Researcher: The target is a DUF4065 domain-containing protein from Haloarculaceae.

Target sequence: MVELSDLSEREKWILRLLYAPIEGGSSSIEGKTRIVKGLFLIDRMFQNKLGGFAGTGFEFQPYKYGPFDESIYHALDRLEEDNLIEKHVNGQYQGNEFRLTVDGERLAREAFEELDEEEQELLIWIKGKHINQPVAQLLSFVYNRYPDMAENSEYTA

Starting minibinder: LSEEERRRRQVAAFVRDLARRLESSSAEELELFFSQDDLREMLKVAVESDDPAVARALLRAARRALGPSSEEGLAVLERVARESPNPRLRALV

Predicted starting complex, target first:
Amino acid sequence: MVELSDLSEREKWILRLLYAPIEGGSSSIEGKTRIVKGLFLIDRMFQNKLGGFAGTGFEFQPYKYGPFDESIYHALDRLEEDNLIEKHVNGQYQGNEFRLTVDGERLAREAFEELDEEEQELLIWIKGKHINQPVAQLLSFVYNRYPDMAENSEYTA
Amino acid sequence: LSEEERRRRQVAAFVRDLARRLESSSAEELELFFSQDDLREMLKVAVESDDPAVARALLRAARRALGPSSEEGLAVLERVARESPNPRLRALV
């Protein structure tokens, strides 16, 4: 049985992101891109707005398509292997919808409740304002707001 | 300009700028960063912005990234272009 204390900060932040409510809809997230950019926005906006934030544990680097950390995919795999999240094919487009399982929801609620009220409100706001939007809109926002993270010149530098 | 119109223009400009990056990306690279749904959503923006060059780049990127293993998904993307009211976009497929 997986307990909250067995989870890394990286895993907790993914669970908190999936748990955070969406006004008038499901809290699941469609597509890994929204999870990646969402975790980046959490990392940056919590740091900017709430002073003393220790970080999500992810180490975002600039890439051709914006901020990225491959360890997000590893954390998703571990959560799925522990039966805390599941992937569903959403529609005919072969995209993945990430959902909490019953066990995942219990742990995600516990992880979310570790946040104080201001932190919970900020996470809900980020999710509704930016993450639960068309993917092109999310990517455009990140690209224009954080332009140093949208270009990766490793092959030219 | 209204807030929504400014956002729409920013999104369209982003998708246009993205086309060049898509052209230079390998199938493996595209698969790492994008799902089929991501490419479909961006294609809708290109079609709605009446931008055949960007829509062509997105369709080519989708063909590279999805290949034979996702023929049904690619067909959906091509249908979005085919059903456009713009004949230049319909000609892409």

Modeller: Every structure and effect on binding here comes from computation, not experiment.

Researcher: The first trial makes binder mutations R21->V, F34->Y and R79->S. R21 hydrogen-bonds with target K64 and Y65, F34 rests against Y65, and R79 has no steady partner.

Modeller: The variant is predicted to bind far worse, with no reliable pose. Valine lacks arginine's reach and polar tip, but no single mutation can be blamed.

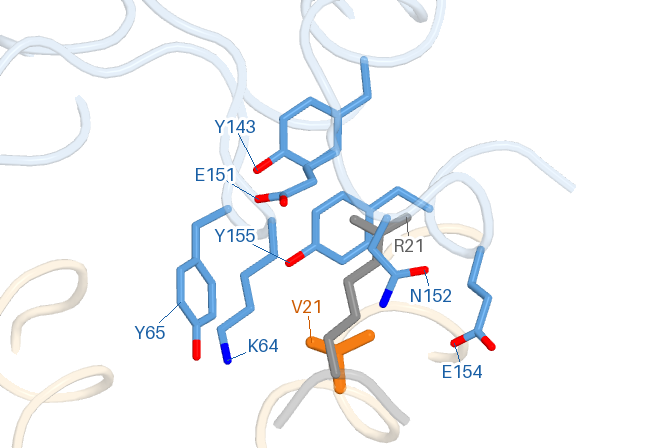
R21->V near target K64 and Y65, with the old side chain gray, the new one orange and target residues blue. Dashes in these pictures mark polar contacts in a single prediction; only those that persist from model to model count as bonds in the text.

Researcher: What about R21->I alone, replacing that same first-helix arginine?

Modeller: The modelled interaction gets weaker. Isoleucine only touches target K64, and hydrogen bonds from binder S24 and E31 also disappear. Arginine's bonding probably helps seat this version of the binder.

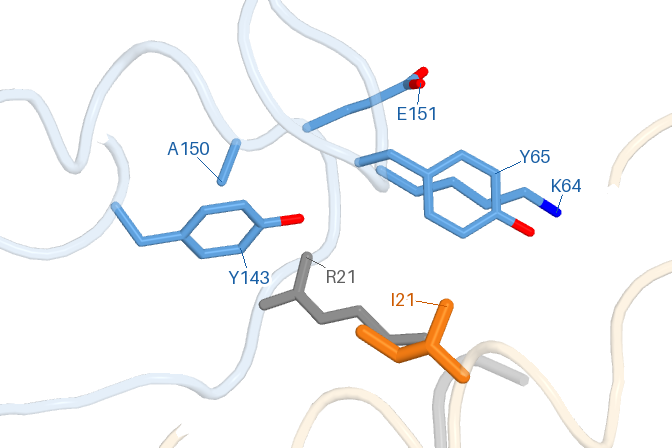
R21->I beside target K64 and Y65.

Researcher: Next come two loop mutations, S35->E and S70->P. S35 has no lasting contact, while S70 hydrogen-bonds to target Q94.

Modeller: The pair comes out ahead in the prediction and becomes the baseline. P70 loses that bond, but E35 nestles against target G31, K32, Y93, G95 and N96, hydrogen-bonding to the K32 and N96 backbone. Glutamate's longer reach plausibly helps, though it isn't tested alone.

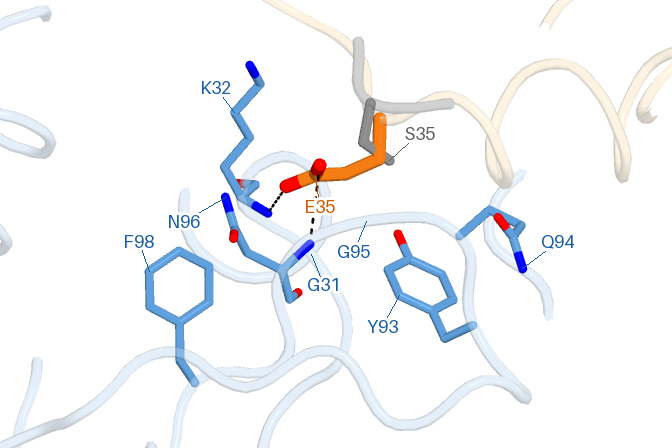
S35->E among target G31, K32, G95 and N96.

Researcher: And R20->F, F33->L and E41->P? R20 forms a salt bridge with target E154, F33 lies against Y63, Y65 and F68, and E41 bonds to the V135 backbone.

Modeller: They are computed to be highly unfavorable, leaving the pose uncertain. A lost charge, a lost ring and proline inside a helix could each contribute.

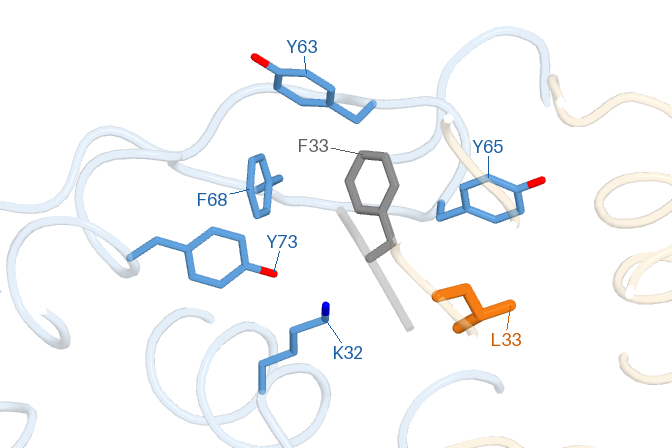
F33->L overlaid on the baseline pose, near target Y63, Y65 and F68.

Researcher: Suppose R21->I comes with L32->D and E35->S? R21 bonds around target K64, L32 touches F68 and Y73, and E35 holds the K32 and N96 backbone.

Modeller: That falls far behind in the prediction, without a dependable placement. Aspartate puts a negative charge beside aromatic rings, and serine may be too short to replace glutamate.

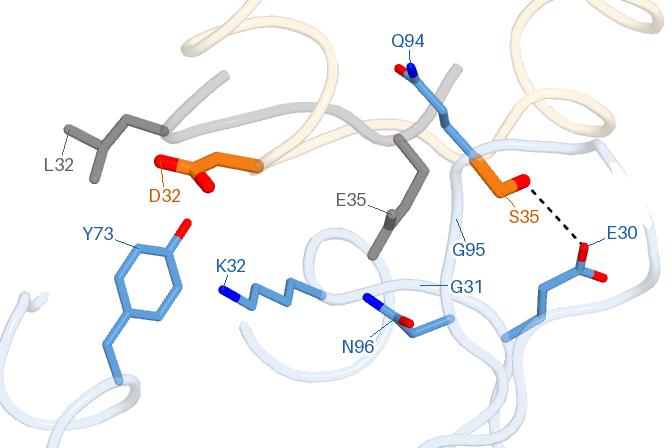
E35->S and L32->D near target K32, Y73 and N96.

Researcher: How does F33->H fare? This second-helix phenylalanine meets target Y63, Y65 and F68, and its backbone bonds to T33.

Modeller: It is predicted to stabilize the complex and joins the baseline. Histidine keeps all those contacts, so a smaller, more polar ring seems to fit. The contacts don't explain the gain, especially as binder Q10 and R21 lose backbone hydrogen bonds.

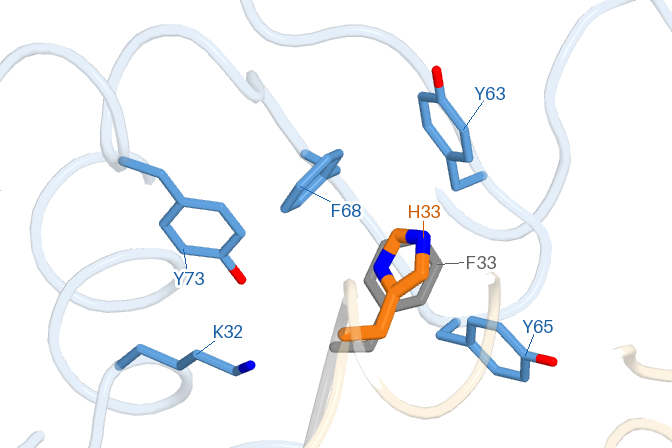
F33->H beside target Y63, Y65 and F68.

Researcher: Now R21->N, Q36->Y and D38->M. R21 bonds to target K64, Y143, A150 and E151, Q36 grazes Y93 and Q94, and D38 hydrogen-bonds to T33.

Modeller: The modelled interaction gets much weaker. N21 bonds with target K64 and Y65, Y36 leans on Y93 and Q94, and M38 touches V135 and L139. However, binder positions 33 and 38 both lose hydrogen bonds to target T33, which added packing may not repay.

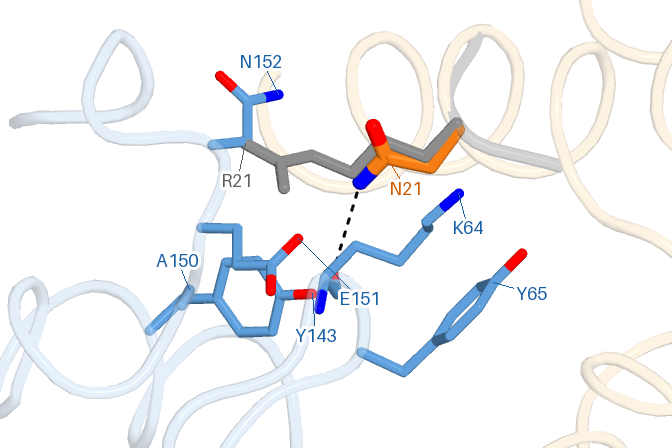
R21->N near target K64, Y65 and E151.

Researcher: What about R21->I with E41->Q? R21 has that same polar network, and E41, in the third helix, touches target V135 and bonds to its backbone.

Modeller: This variant is predicted to bind better, and both mutations carry forward. I21 lies against target K64 and Y65, while Q41 keeps glutamate's contacts. A neutral amide may suit the nonpolar V135 surroundings. Since R21->I alone hurt earlier, its effect may depend on other residues, or Q41 may outweigh it.

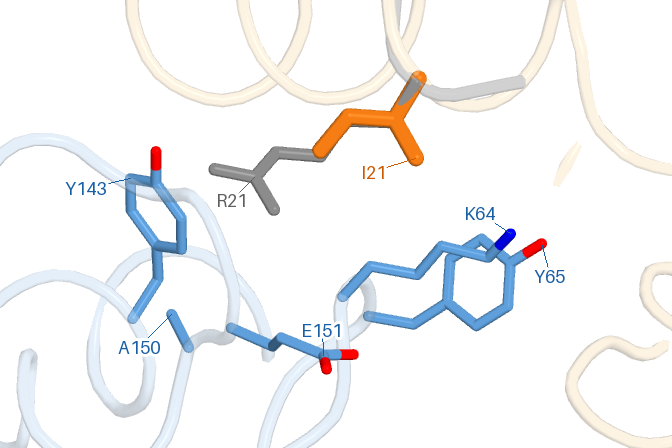
R21->I next to target K64, Y65 and Y143.

Researcher: Consider S25->E, E29->R and Q36->E. S25 hydrogen-bonds to target Y65, E29 pairs with K64, and Q36 has no regular partner.

Modeller: They are predicted to destabilize the complex severely, and no trustworthy pose emerges. Arginine would turn the attraction to target K64 into repulsion, one plausible cause.

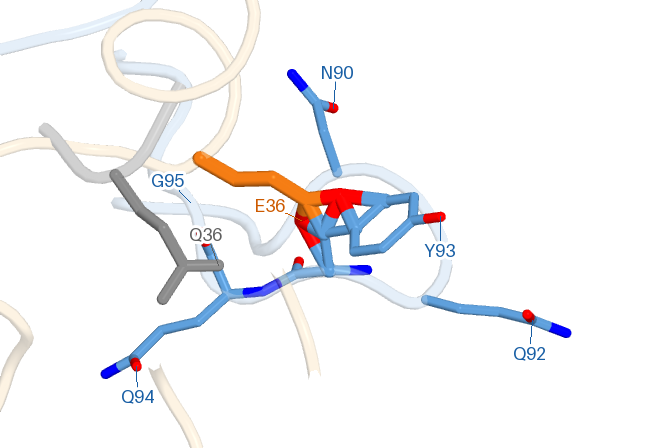
Q36->E near target Y93 and Q94.

Researcher: And L32->I with E35->R? L32 sits against target F68 and Y73, and E35 bonds to the K32 and N96 backbone.

Modeller: The prediction puts this far behind, with the binding geometry unresolved. Arginine cannot accept hydrogen bonds as glutamate does, and it brings positive charge toward target K32. Isoleucine's branching might also fit poorly.

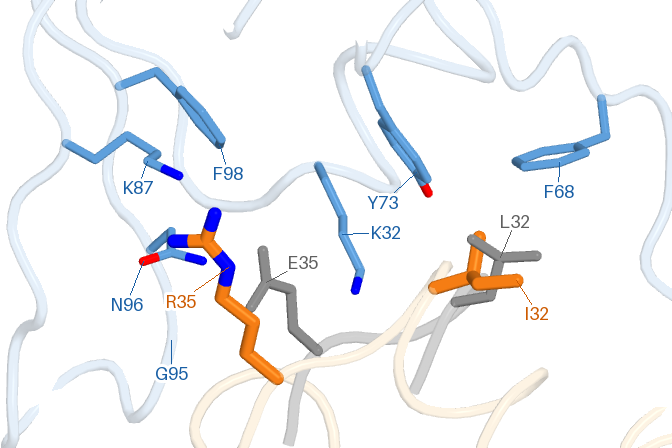
E35->R and L32->I overlaid on the baseline pose, near target K32, Y73 and N96.

Researcher: Take R7->E and F34->Y. R7 touches target Q137, and F34 touches Y65.

Modeller: Together they are computed to be strongly unfavorable. E7 only brushes target Q137, while Y34 reaches T33, Y65 and L139 and makes a backbone bond with K32. Binder V11 loses target A136 and Q137, and I21 loses K64, suggesting that the first helix shifts.

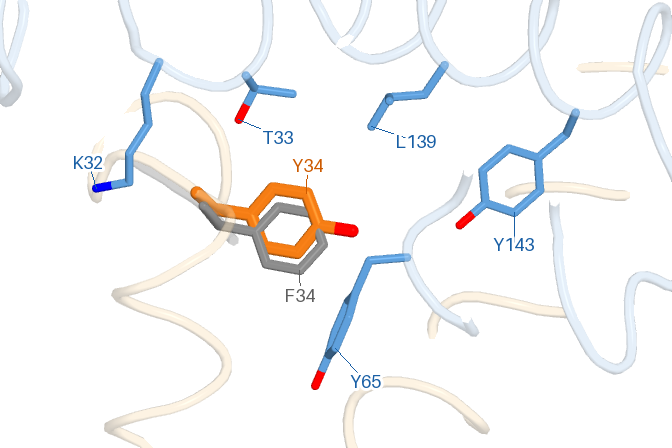
F34->Y among target T33, Y65 and L139.

Researcher: What happens with L18->G and L22->R? L18 skims target Y65, and L22 rests on it.

Modeller: Predicted binding is far worse, with no credible pose. Glycine may loosen the first helix, while arginine replaces a nonpolar contact with a charged side chain.

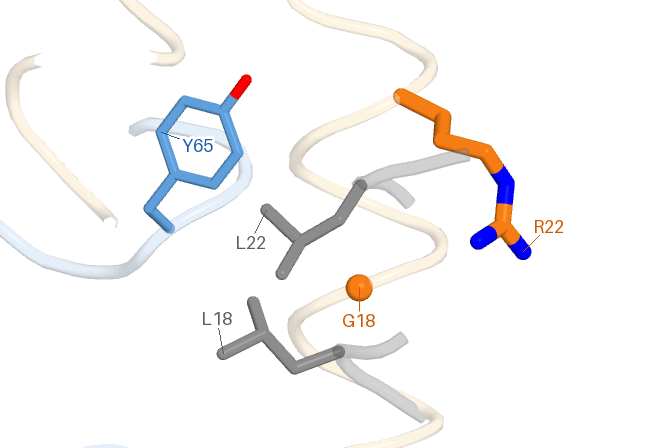
L22->R and L18->G overlaid on the baseline pose, beside target Y65.

Researcher: Next are D17->F, L18->A and G73->S. D17 hydrogen-bonds to target Y143, L18 skims Y65, and G73 has no steady contact.

Modeller: The modelled interaction weakens greatly. F17 meets target Y65 and Y155, while A18 and S73 find no lasting partner. Binder F14 loses target Y143, and V11 loses A136 and Q137, so the first helix may again be displaced.

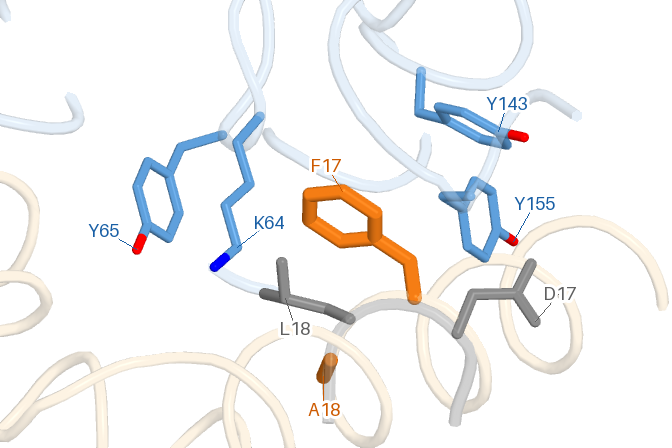
D17->F and L18->A near target Y65, Y143 and Y155.

Researcher: How about L18->Q, L32->H and L89->I? L18 still skims target Y65, L32 contacts F68 and Y73, and L89 has no steady partner.

Modeller: These come out ahead in the prediction and enter the baseline. H32 gives up target F68 but keeps Y73 and hydrogen-bonds to E70. Q18 grazes K64 and Y65, and I89 stays uninvolved. Histidine may suit a site offering both a ring and an acid, though its share isn't isolated.

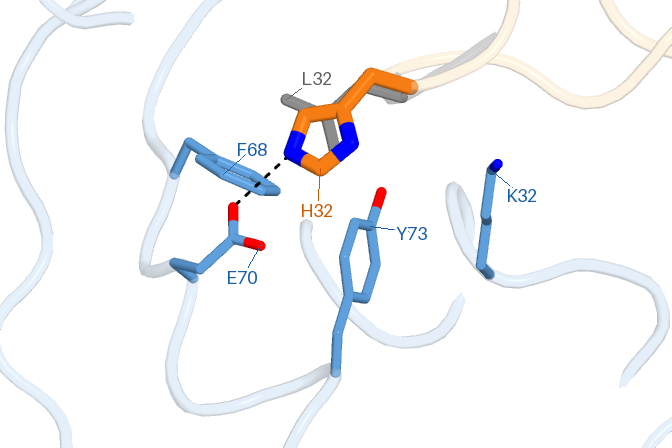
L32->H beside target E70 and Y73.

Researcher: And R7->E alone? R7 now both touches and hydrogen-bonds to target Q137.

Modeller: Predicted binding is essentially unchanged, so the baseline keeps arginine. E7 makes only a glancing contact, suggesting that the bond is dispensable. That casts suspicion on F34->Y in the earlier pairing, although the baseline has since changed.

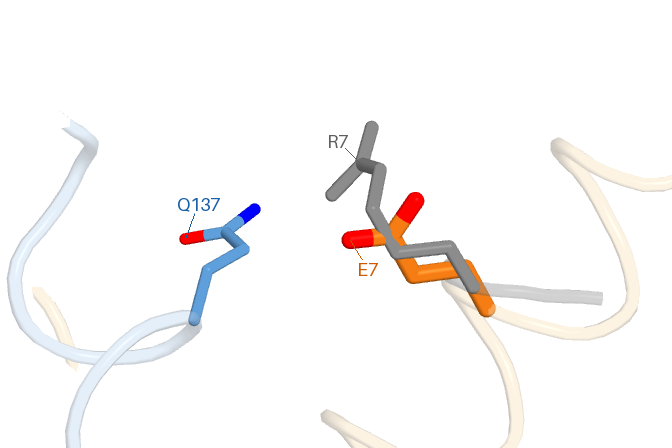
R7->E near target Q137.

Researcher: What does F34->M do? That loop phenylalanine still rests against target Y65.

Modeller: It is predicted to destabilize the complex. Methionine merely brushes target K32 and Y65, and binder I21 loses Y65 too. Given the tyrosine variants, this spot seems to prefer a rigid ring without a hydroxyl.

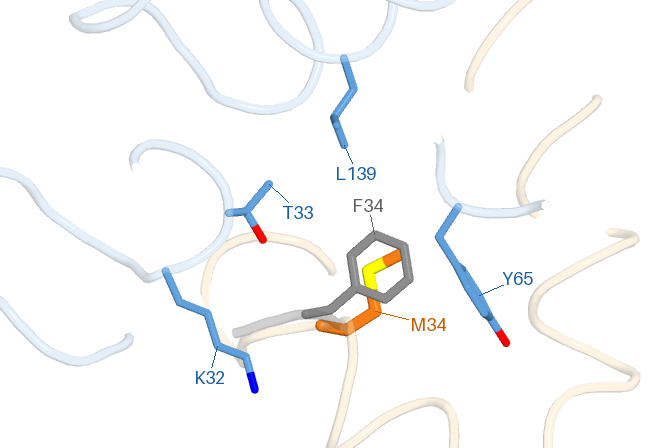
F34->M near target K32, Y65 and L139.

Researcher: Then E31->R, M42->L and P70->S? E31 makes a backbone hydrogen bond with target K32, and the others have no steady contacts.

Modeller: The modelled interaction gets stronger, and all are kept. R31 retains the backbone bond, L42 now touches target A136, and the restored S70 has no stable partner. The added nonpolar contact may help, but the mutations aren't separated.

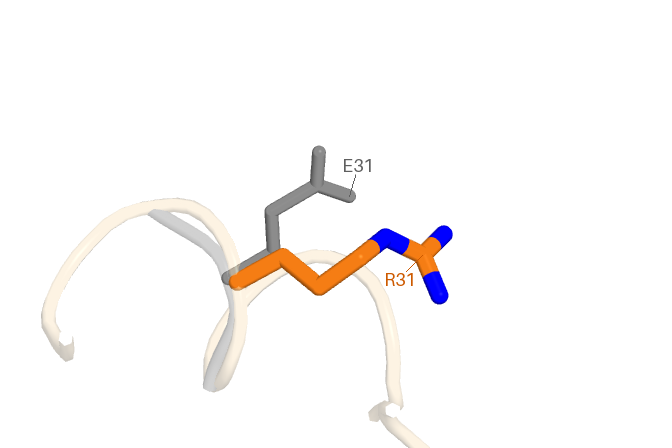
E31->R, with no target residue close enough to be drawn.

Researcher: Which design is best overall?

Modeller: That one, with a confidently modelled interface and far better predicted binding than the start. It carries L18->Q, R21->I, E31->R, L32->H, F33->H, S35->E, E41->Q, M42->L and L89->I.

Final sequence: LSEEERRRRQVAAFVRDQARILESSSAEELRHHFEQDDLRQLLKVAVESDDPAVARALLRAARRALGPSSEEGLAVLERVARESPNPRIRALV

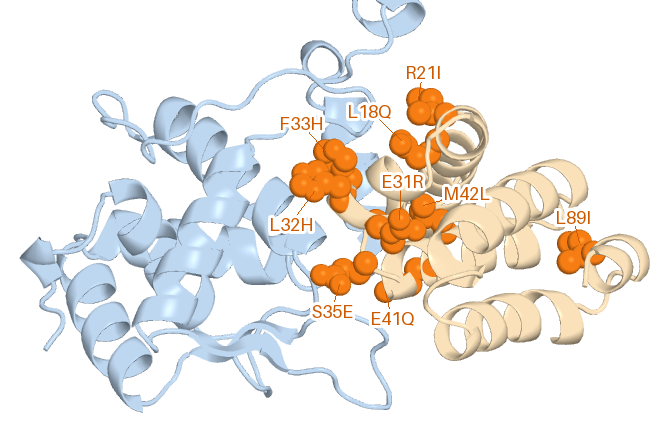
The final complex, with the target pale blue, the binder pale orange and side chains that differ from the start as orange spheres.

Researcher: What does this target want from a binder?

Modeller: The predictions favor nonpolar V11, F14 and L42 against the target helix spanning A136 to Y143, with binder D17 bonding to Y143. Around target Y65, they favor binder I21, L22 and F34, with the small, polar S25 and an acidic E29 facing target K64. Position 21 is context-dependent, since arginine does better in the starting design.

Histidines suit binder positions 32 and 33, the former meeting target E70 and Y73, the latter Y63, Y65 and F68. The predictions also favor E35 reaching the target's K32 and N96 backbone, D38 bonding to target T33, and Q41 beside target V135.

They disfavor methionine at binder position 34. Less certainly, because these come in combinations, they argue against tyrosine there, arginine at 22, 29 or 35, aspartate at 32, and glycine or proline within the contacting helices.